# Nanobody mutations at a helical surface of a Shewanella CesT family chaperone

The surface covered by the binder was largely helical, mixing aliphatic and aromatic side chains with glutamates and amides, and it included a short loop. It belonged to the target, a CesT family type III secretion system chaperone from an unclassified Shewanella.

Target sequence: MITTWLAQLGIASLNSAEDVFNITVDQGPNILFEKELGDWLMAARIGPCPRDLSQGKWLVMLQINGPFSPMAPFHITVDTAGDILLWSRISESEISLELLNLRYQALLEYYTYLDNFLYKEESTEAQVTPRTMTGSFNFV

Starting nanobody sequence: EVQLVESGGGLVQAGGSLGLSCSASGLTFSEYSMGWYRQAPGKQREFVARIFLSGNTVYADTVKGRFTISRDNAKNTVYLQMNSLKPEDTAVYYCSSQGPFVPPYWGQGTLVTVSS

Computed backbone of the complex, before any changes:
């Protein structure tokens, strides 16, 4: 499936095995696809975790990892090297060309949002306004 | 307040064409990807098409080649041109906006009925 999808994008496969693919996006992220136990992990390195990230920005990063996050099924983590990773899991039972196209395009957009959010200091963006802890993330 | 308002729905014969539009207000439109979903009676809402900030588009397999999504950032509007309509395209069509840090916004829906 991944090889067929890459061919539709016109991307030459640069993989070391049938269950690992690396993609370099021009002026964008390096994306790893790695198969494990019937699932695909799709991951991109955003960059090093900023040393002085504000408490408000940390709260936002935790909130977007919540169970009802608007970024679902994407997650953010910090790896052991201190780099921020954006990742999603794709079940083999759900995988399709349509799903891969959606996840790829969404990953590219989230990469851009996170790059701006993490590395552009104190933009004209409004301050993060705390939500009450009693609320769930619902459509407004 | 964010508002998405769909228009252009109606009754059309099989094989015909119909154009939908969705006007957005209360958001910085150019910062959101936009999509169309549909829901037939008694069925789950299903993906139809999405246009990303890059301008790249993705379509559901059931509409690929027949439907075209586009956007006009100057008018804060996303469009869905539907050609070669079939009775199974009958549904309420919803406009949606997607940003990474907020829940998707949804419109009220516009009914499209395709008669045989």
């Amino acid at each position: 499936m991944i090889t067929t999808w890459l061919a539709q994008l016109g991307i030459a496969s640069l993989n070391s095995a049938e269950d690992v693919f690396n993609i370099t996006v021009d002026q964008g992220p390096n994306i790893l696809f790695e198969k494990e136990l019937g699932d695909w992990l799709m991951a991109a390195r955003i960059g090093p975790c900023p040393r002085d990230l504000s408490q408000g920005k940390w709260l936002v990063m935790l909130q977007i990892n919540g169970p009802f996050s608007p970024m679902a099924p994407f997650h953010i983590t910090v790896d052991t090297a201190g780099d921020i990773l954006l990742w999603s899991r794709i079940s083999e039972s759900e995988i399709s060309l349509e799903l891969l196209n959606l996840r790829y395009q969404a990953l590219l957009e989230y990469y851009t949002y996170l790059d701006n959010f993490l590395y552009k200091e104190e933009s004209t963006e409004a301050q993060v306004t705390p939500r009450t802890m009693t609320g769930s993330f619902n459509f407004v | 307040e964010v508002q998405l308002v769909e228009s252009g729905g109606g009754l059309v014969q099989a094989g015909g064409s119909l154009g939908l539009s969705c006007s957005a207000s209360g958001l910085t439109f150019s910062e959101y990807s936009m999509g169309w979903y549909r829901q037939a009676p008694g069925k789950q809402r299903e993906f139809v098409a999405r246009i990303f900030l890059s301008g790249n588009t993705v379509y559901a397999d059931t509409v690929k080649g027949r439907f075209t999504i586009s956007r006009d950032n100057a008018k804060n509007t996303v469009y869905l041109q539907m050609n070669s309509l079939k009775p199974e395209d009958t549904a309420v069509y919803y406009c949606s906006s997607q940003g990474p840090f907020v829940p998707p916004y949804w419109g009220q829906g516009t009914l499209v009925t395709v008669s045989s």

Every structure and every effect on binding described here was computed, not measured. Residues were numbered sequentially along each chain, without an antibody numbering scheme, and all mutations were in the binder.

## Mutations at Ser33, Asn56 and Val58

The first round put tyrosine in place of Ser33 in CDR1, with threonine in place of Asn56 and tyrosine in place of Val58 in CDR2. Ser33 had grazed target Glu109, Asn56 had hydrogen-bonded to target Gln105, and Val58 had rested against target Asn101 and Leu102. The combination greatly weakened predicted binding. No reliable pose emerged, possibly because the tyrosines crowded the helix.

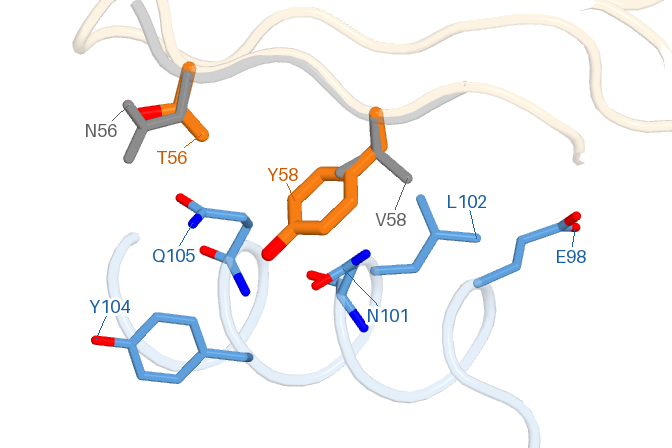
Binder Thr56 and Tyr58 overlaid on the earlier pose near target Asn101, Leu102 and Gln105, with old side chains gray, new ones orange and target residues blue. Only one of the repeated predictions is pictured each time, with dashes for its possible hydrogen bonds; the text follows the consensus of the predictions, so the two can differ.

## Isoleucine in place of Pro100

Isoleucine was tried in place of CDR3's Pro100, which lay against target Met71, Tyr110 and Tyr113. The variant was predicted to bind far worse and was dropped. Its placement was uncertain; this version of the loop may have depended on proline's rigidity.

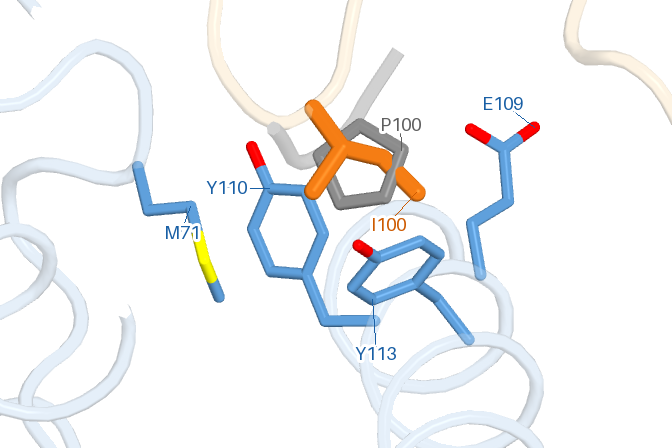
Isoleucine in place of Pro100, near target Met71, Tyr110 and Tyr113.

## Mutations at Tyr59, Gln98 and Gly99

Arginine in place of CDR2's Tyr59 accompanied phenylalanine in place of Gln98 and leucine in place of Gly99, both in CDR3. Gln98 had hydrogen-bonded to the backbone of target Pro70, while Tyr59 had brushed target Glu98, and Gly99 target Pro70 and Tyr113. With these mutations, the modelled binder fell far short of the working design. No dependable pose was available to show why.

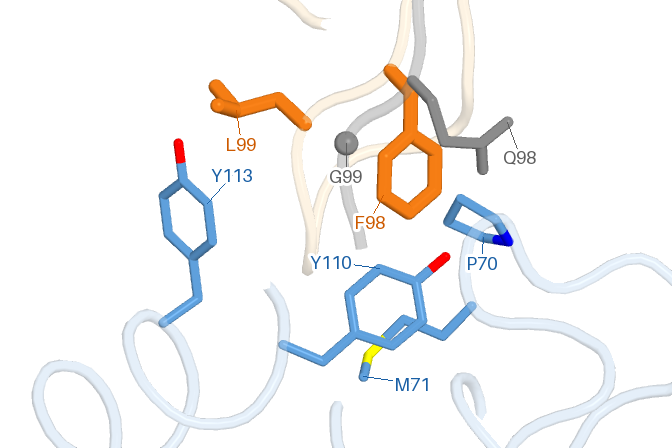
New binder Phe98 and Leu99, near target Pro70 and Tyr113.

## Isoleucine in place of Gln98

This round placed isoleucine at Gln98, the hydrogen-bond partner of target Pro70. The swap left a weaker predicted binder. Ile98 made no steady contact, and binder Phe101 lost target Leu114, although binder Ser33 gained a hydrogen bond to target Glu109 and binder Val58 reached target Gln105. Losing the glutamine's bond without adequate compensation may have been the cost.

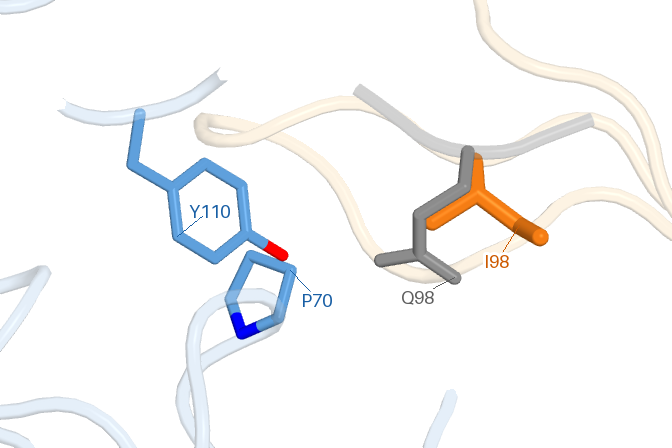
Isoleucine in place of Gln98, near target Pro70 and Tyr110.

## Mutations at Tyr32, Ser33 and Gln98

Next came valine in place of CDR1's Tyr32, glutamine in place of Ser33 and valine in place of Gln98. Tyr32 had lacked a steady partner, whereas Ser33 had bordered target Glu109 and Gln98 had bonded to target Pro70. Expected binding was much weaker than the working design's. The complex was too uncertain to implicate any one mutation.

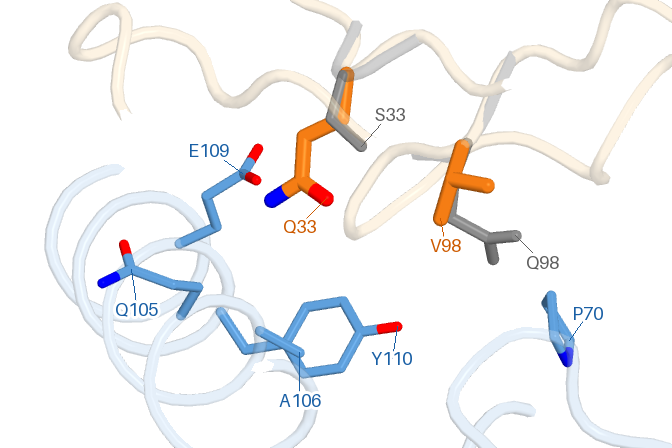
New binder Gln33 and Val98, overlaid near target Pro70, Glu109 and Tyr110.

## Mutations at Phe52, Val58 and Pro104

This variant carried tyrosine in place of CDR2's Phe52, lysine in place of Val58 and isoleucine in place of CDR3's Pro104. Phe52 had covered target Gln105 and Ala106, Val58 had covered target Asn101 and Leu102, and Pro104 had made no lasting contact. The mutations sharply weakened predicted binding, leaving no convincing pose. Added polarity at two packing positions was one possible cause.

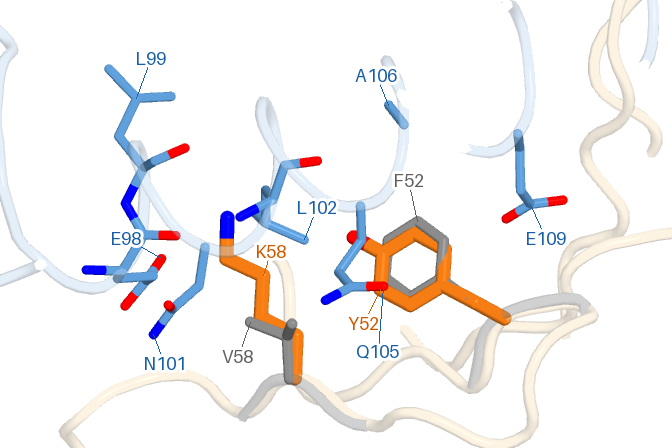
New binder Tyr52 and Lys58, overlaid near target Leu102, Gln105 and Ala106.

## Asparagine in place of Gly99

Asparagine was introduced in place of Gly99, which had only skimmed target Pro70 and Tyr113. The variant, predicted to bind far better, became the working design. Asn99 lay against target Tyr113 and hydrogen-bonded to it, which probably explained the gain, since glycine had offered no side chain. Elsewhere, binder Ser33 bonded to target Glu109 and binder Val58 met target Gln105, while binder Gln98 lost its bond to target Pro70 and binder Phe101 left target Leu114.

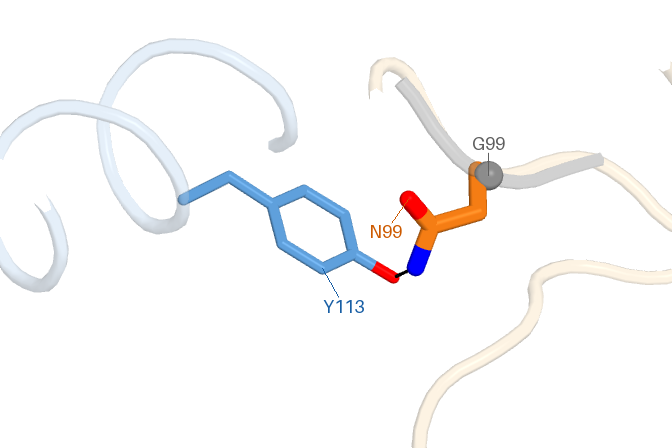
Asparagine in place of Gly99, beside target Tyr113, with the old binder overlaid.

## Aspartate in place of Asn99

Aspartate in place of Asn99 gave the partner of target Tyr113 a negative charge with little change of shape. So altered, the binder was predicted to underperform the working design. Asp99 only grazed target Pro70 and Tyr113, without the hydrogen bond. The site seemingly preferred a neutral amide, which can donate hydrogen bonds and is easier to bury.

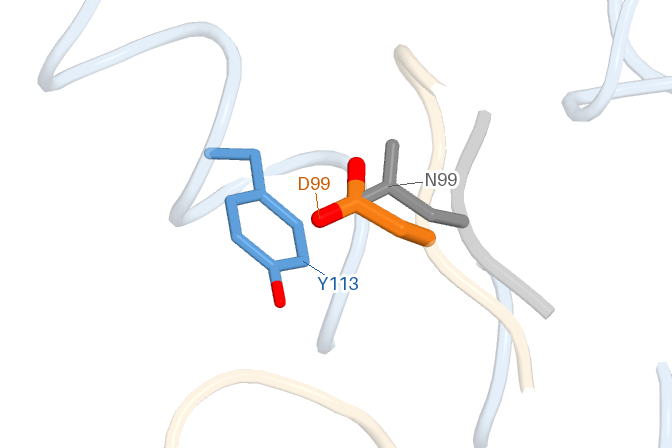
Aspartate in place of Asn99, beside target Tyr113.

## Mutations at Gln98, Pro100 and Val102

CDR3 received isoleucine in place of both Gln98 and Pro100, and tyrosine in place of Val102. Gln98 had brushed target Tyr113, Val102 had brushed target Pro70, and Pro100 had sat against target Met71, Tyr110 and Tyr113. These swaps left a stronger predicted binder and were all carried forward.

Ile100 kept proline's partners and added target Leu114, the Ile98 backbone hydrogen-bonded to target Tyr113, and Tyr102 leaned on target Thr132. Binder Arg50 gained a hydrogen bond to target Tyr110, and binder Phe52 and Pro104 reached target Leu102 and Pro70 respectively, though binder Asn99 lost its hydrogen bond. Each isoleucine had been unfavorable alone in the starting design, so their value apparently depended on the surrounding loop.

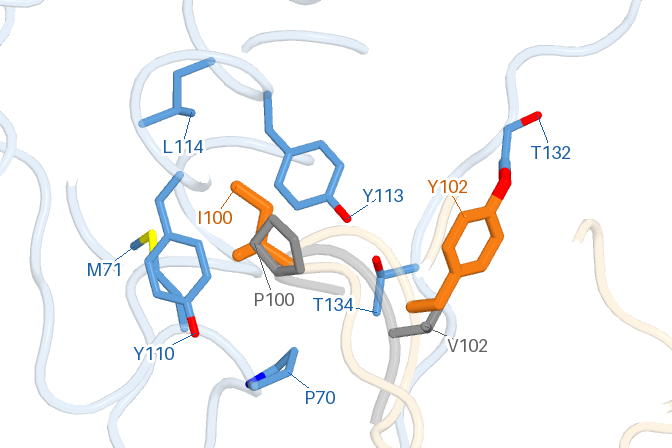
New binder Ile100 and Tyr102, near target Met71, Tyr113, Leu114 and Thr132.

## Mutations at Tyr32, Ile98 and Phe101

This round combined valine in place of Tyr32, tryptophan in place of Ile98 and asparagine in place of CDR3's Phe101. Target Tyr113 had been grazed by Tyr32 and bonded by the Ile98 backbone, while Phe101 had nestled among target Val60, Ile64, Tyr113 and Phe117. Binding was expected to be far weaker than the working design's. No trustworthy pose formed, perhaps partly because asparagine suited that hydrophobic patch poorly.

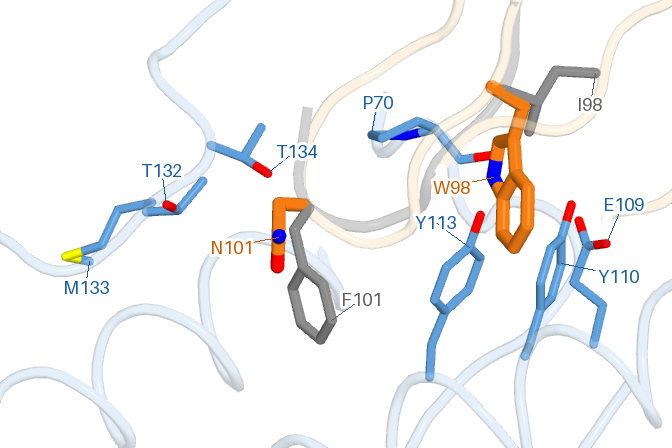
New binder Trp98 and Asn101, overlaid near target Pro70, Tyr113 and Thr132.

## Methionine in place of Phe101

Methionine in place of Phe101 exchanged the ring touching target Val60, Ile64, Tyr113 and Phe117 for a flexible chain. It greatly weakened computed binding. Met101 touched target Tyr113, Leu114 and Phe117 but no longer packed against Val60 or Ile64, and binder Phe52 lost target Leu102. Hydrophobicity without the ring's shape was probably insufficient.

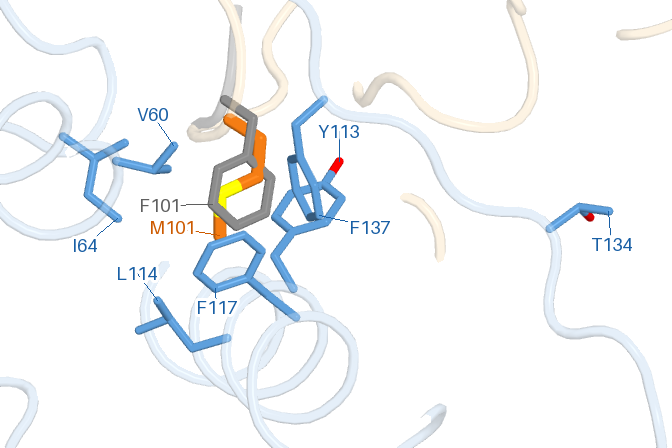
Methionine in place of Phe101, near target Val60, Ile64, Leu114 and Phe117.

## Mutations at Tyr32, Ser54 and Tyr59

Phenylalanine in place of Tyr32 came with asparagine in place of CDR2's Ser54 and aspartate in place of Tyr59. The old residues had lightly touched target Tyr113, Gln105 and Glu98, respectively. The variant was predicted to bind better and became the working design. Its new residues made the same marginal contacts, which left the gain unexplained.

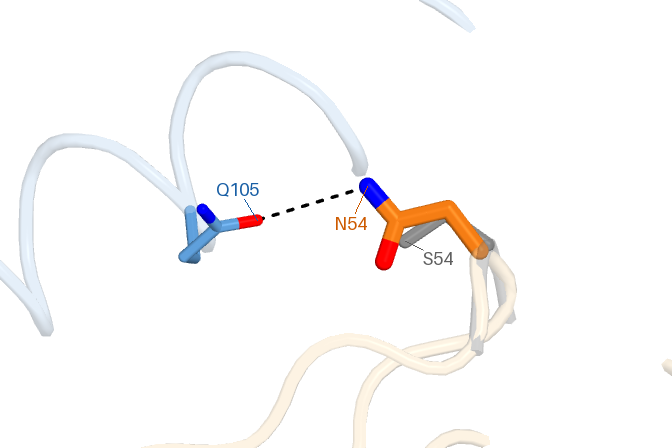
Asparagine in place of Ser54, near target Gln105.

## Mutations at Glu31, Ile100 and Phe101

The next variant had aspartate in place of CDR1's Glu31, leucine in place of Ile100 and histidine in place of Phe101. The Glu31 backbone had hydrogen-bonded to target Tyr113, and the other two had covered the hydrophobic patch around it. With these in place, predicted binding trailed the working design's by a wide margin. The pose was unresolved, though histidine's smaller, polar ring may have contributed.

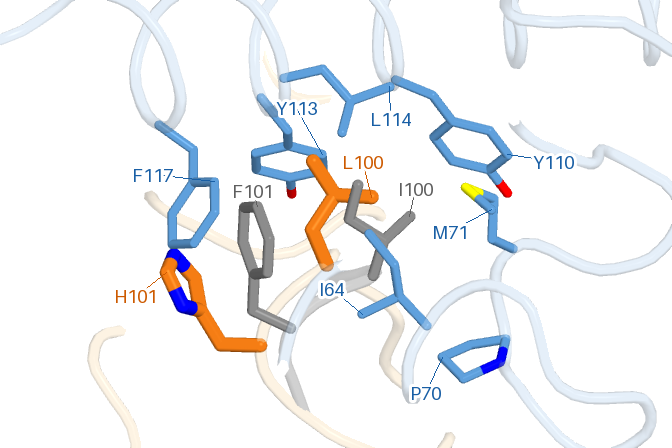
New binder Leu100 and His101, overlaid near target Ile64, Met71 and Tyr113.

## Mutations at Phe32, Leu53 and Ile100

Tyrosine in place of Phe32 was joined by threonine in place of CDR2's Leu53 and glutamate in place of Ile100. Phe32 had skimmed target Tyr113, against which both Leu53 and Ile100 had packed; Leu53 had also engaged target Glu109 through packing and a backbone hydrogen bond. The swaps left a much weaker predicted binder with no settled pose. Burying glutamate beside target Met71 and Leu114 would plausibly have been costly.

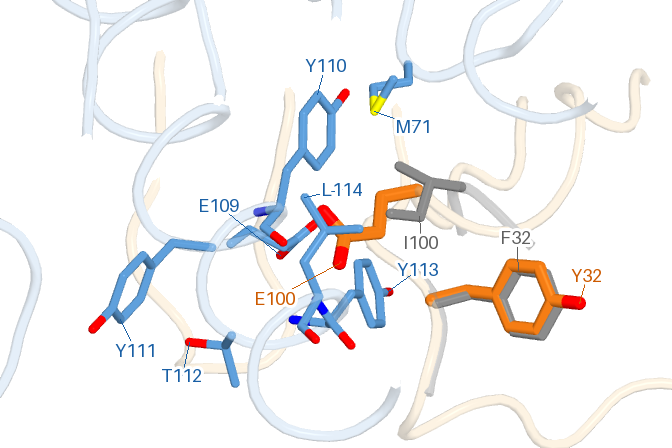
New binder Tyr32 and Glu100, overlaid near target Met71, Tyr110 and Tyr113.

## Tryptophan in place of Phe101

Tryptophan in place of Phe101 enlarged the ring lying among target Val60, Ile64, Tyr113 and Phe117. Expected binding was far weaker than the working design's. Trp101 kept those partners and added target Leu114, so contacts did not account for the loss. As with methionine, a poorer match of shape was possible.

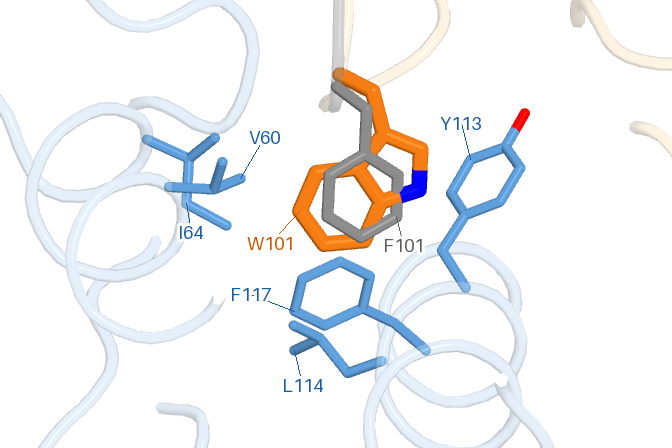
Tryptophan in place of Phe101, near target Val60, Ile64, Leu114 and Phe117.

## Mutations at Ser33, Arg50 and Phe101

This round put threonine in place of Ser33, proline in place of CDR2's Arg50 and leucine in place of Phe101. Ser33 had hydrogen-bonded to target Glu109, Arg50 had formed a salt bridge with that glutamate and a hydrogen bond with target Tyr110, and Phe101 had occupied the hydrophobic patch. The mutations severely weakened predicted binding. No credible pose remained; proline could not have kept the salt bridge, but its effect was not isolated.

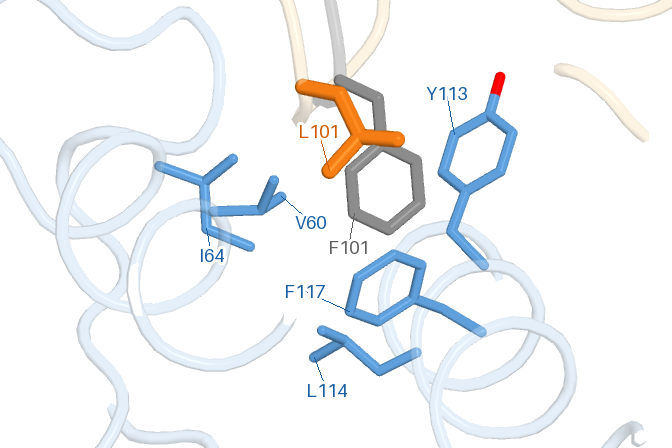
Leucine in place of Phe101, overlaid near target Val60, Ile64 and Phe117.

## The resulting design and the target's preferences

The best design carried Phe32, Asn54, Asp59, Ile98, Asn99, Ile100 and Tyr102. It had a confidently modelled interface and was predicted to bind far better than the starting nanobody.

Final sequence: EVQLVESGGGLVQAGGSLGLSCSASGLTFSEFSMGWYRQAPGKQREFVARIFLNGNTVDADTVKGRFTISRDNAKNTVYLQMNSLKPEDTAVYYCSSINIFYPPYWGQGTLVTVSS

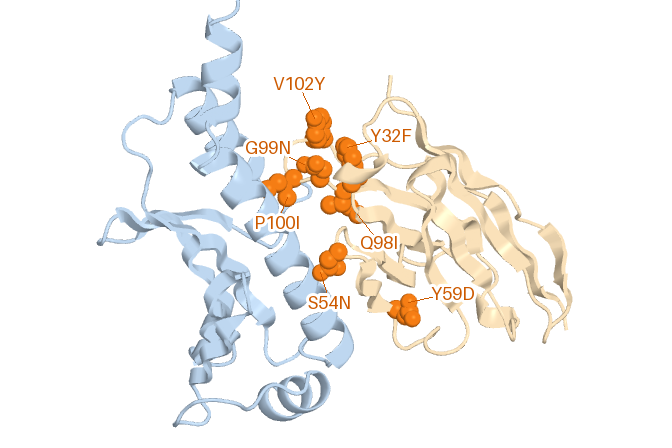
The final complex, with the target pale blue, the binder pale orange and mutated side chains as orange spheres.

The predictions favored a CDR3 fitted closely around target Tyr113. This meant a neutral amide at binder position 99, isoleucine at 100 in the company of Ile98, Asn99 and Tyr102, and phenylalanine at 101 against target Val60, Ile64 and Phe117. They also favored retaining binder Ser33 and Arg50 as polar partners of target Glu109, binder Asn56 against target Gln105, and the hydrophobic binder residues Phe52, Leu53 and Val58 along that helix, although these positions were only mutated in combinations.

The predictions disfavored aspartate at binder position 99, a flexible or larger side chain at 101, and lone isoleucines at 98 or 100 in the starting loop. Less directly, they argued against polar or charged side chains at 100 and 101, where the binder met the target's hydrophobic patch.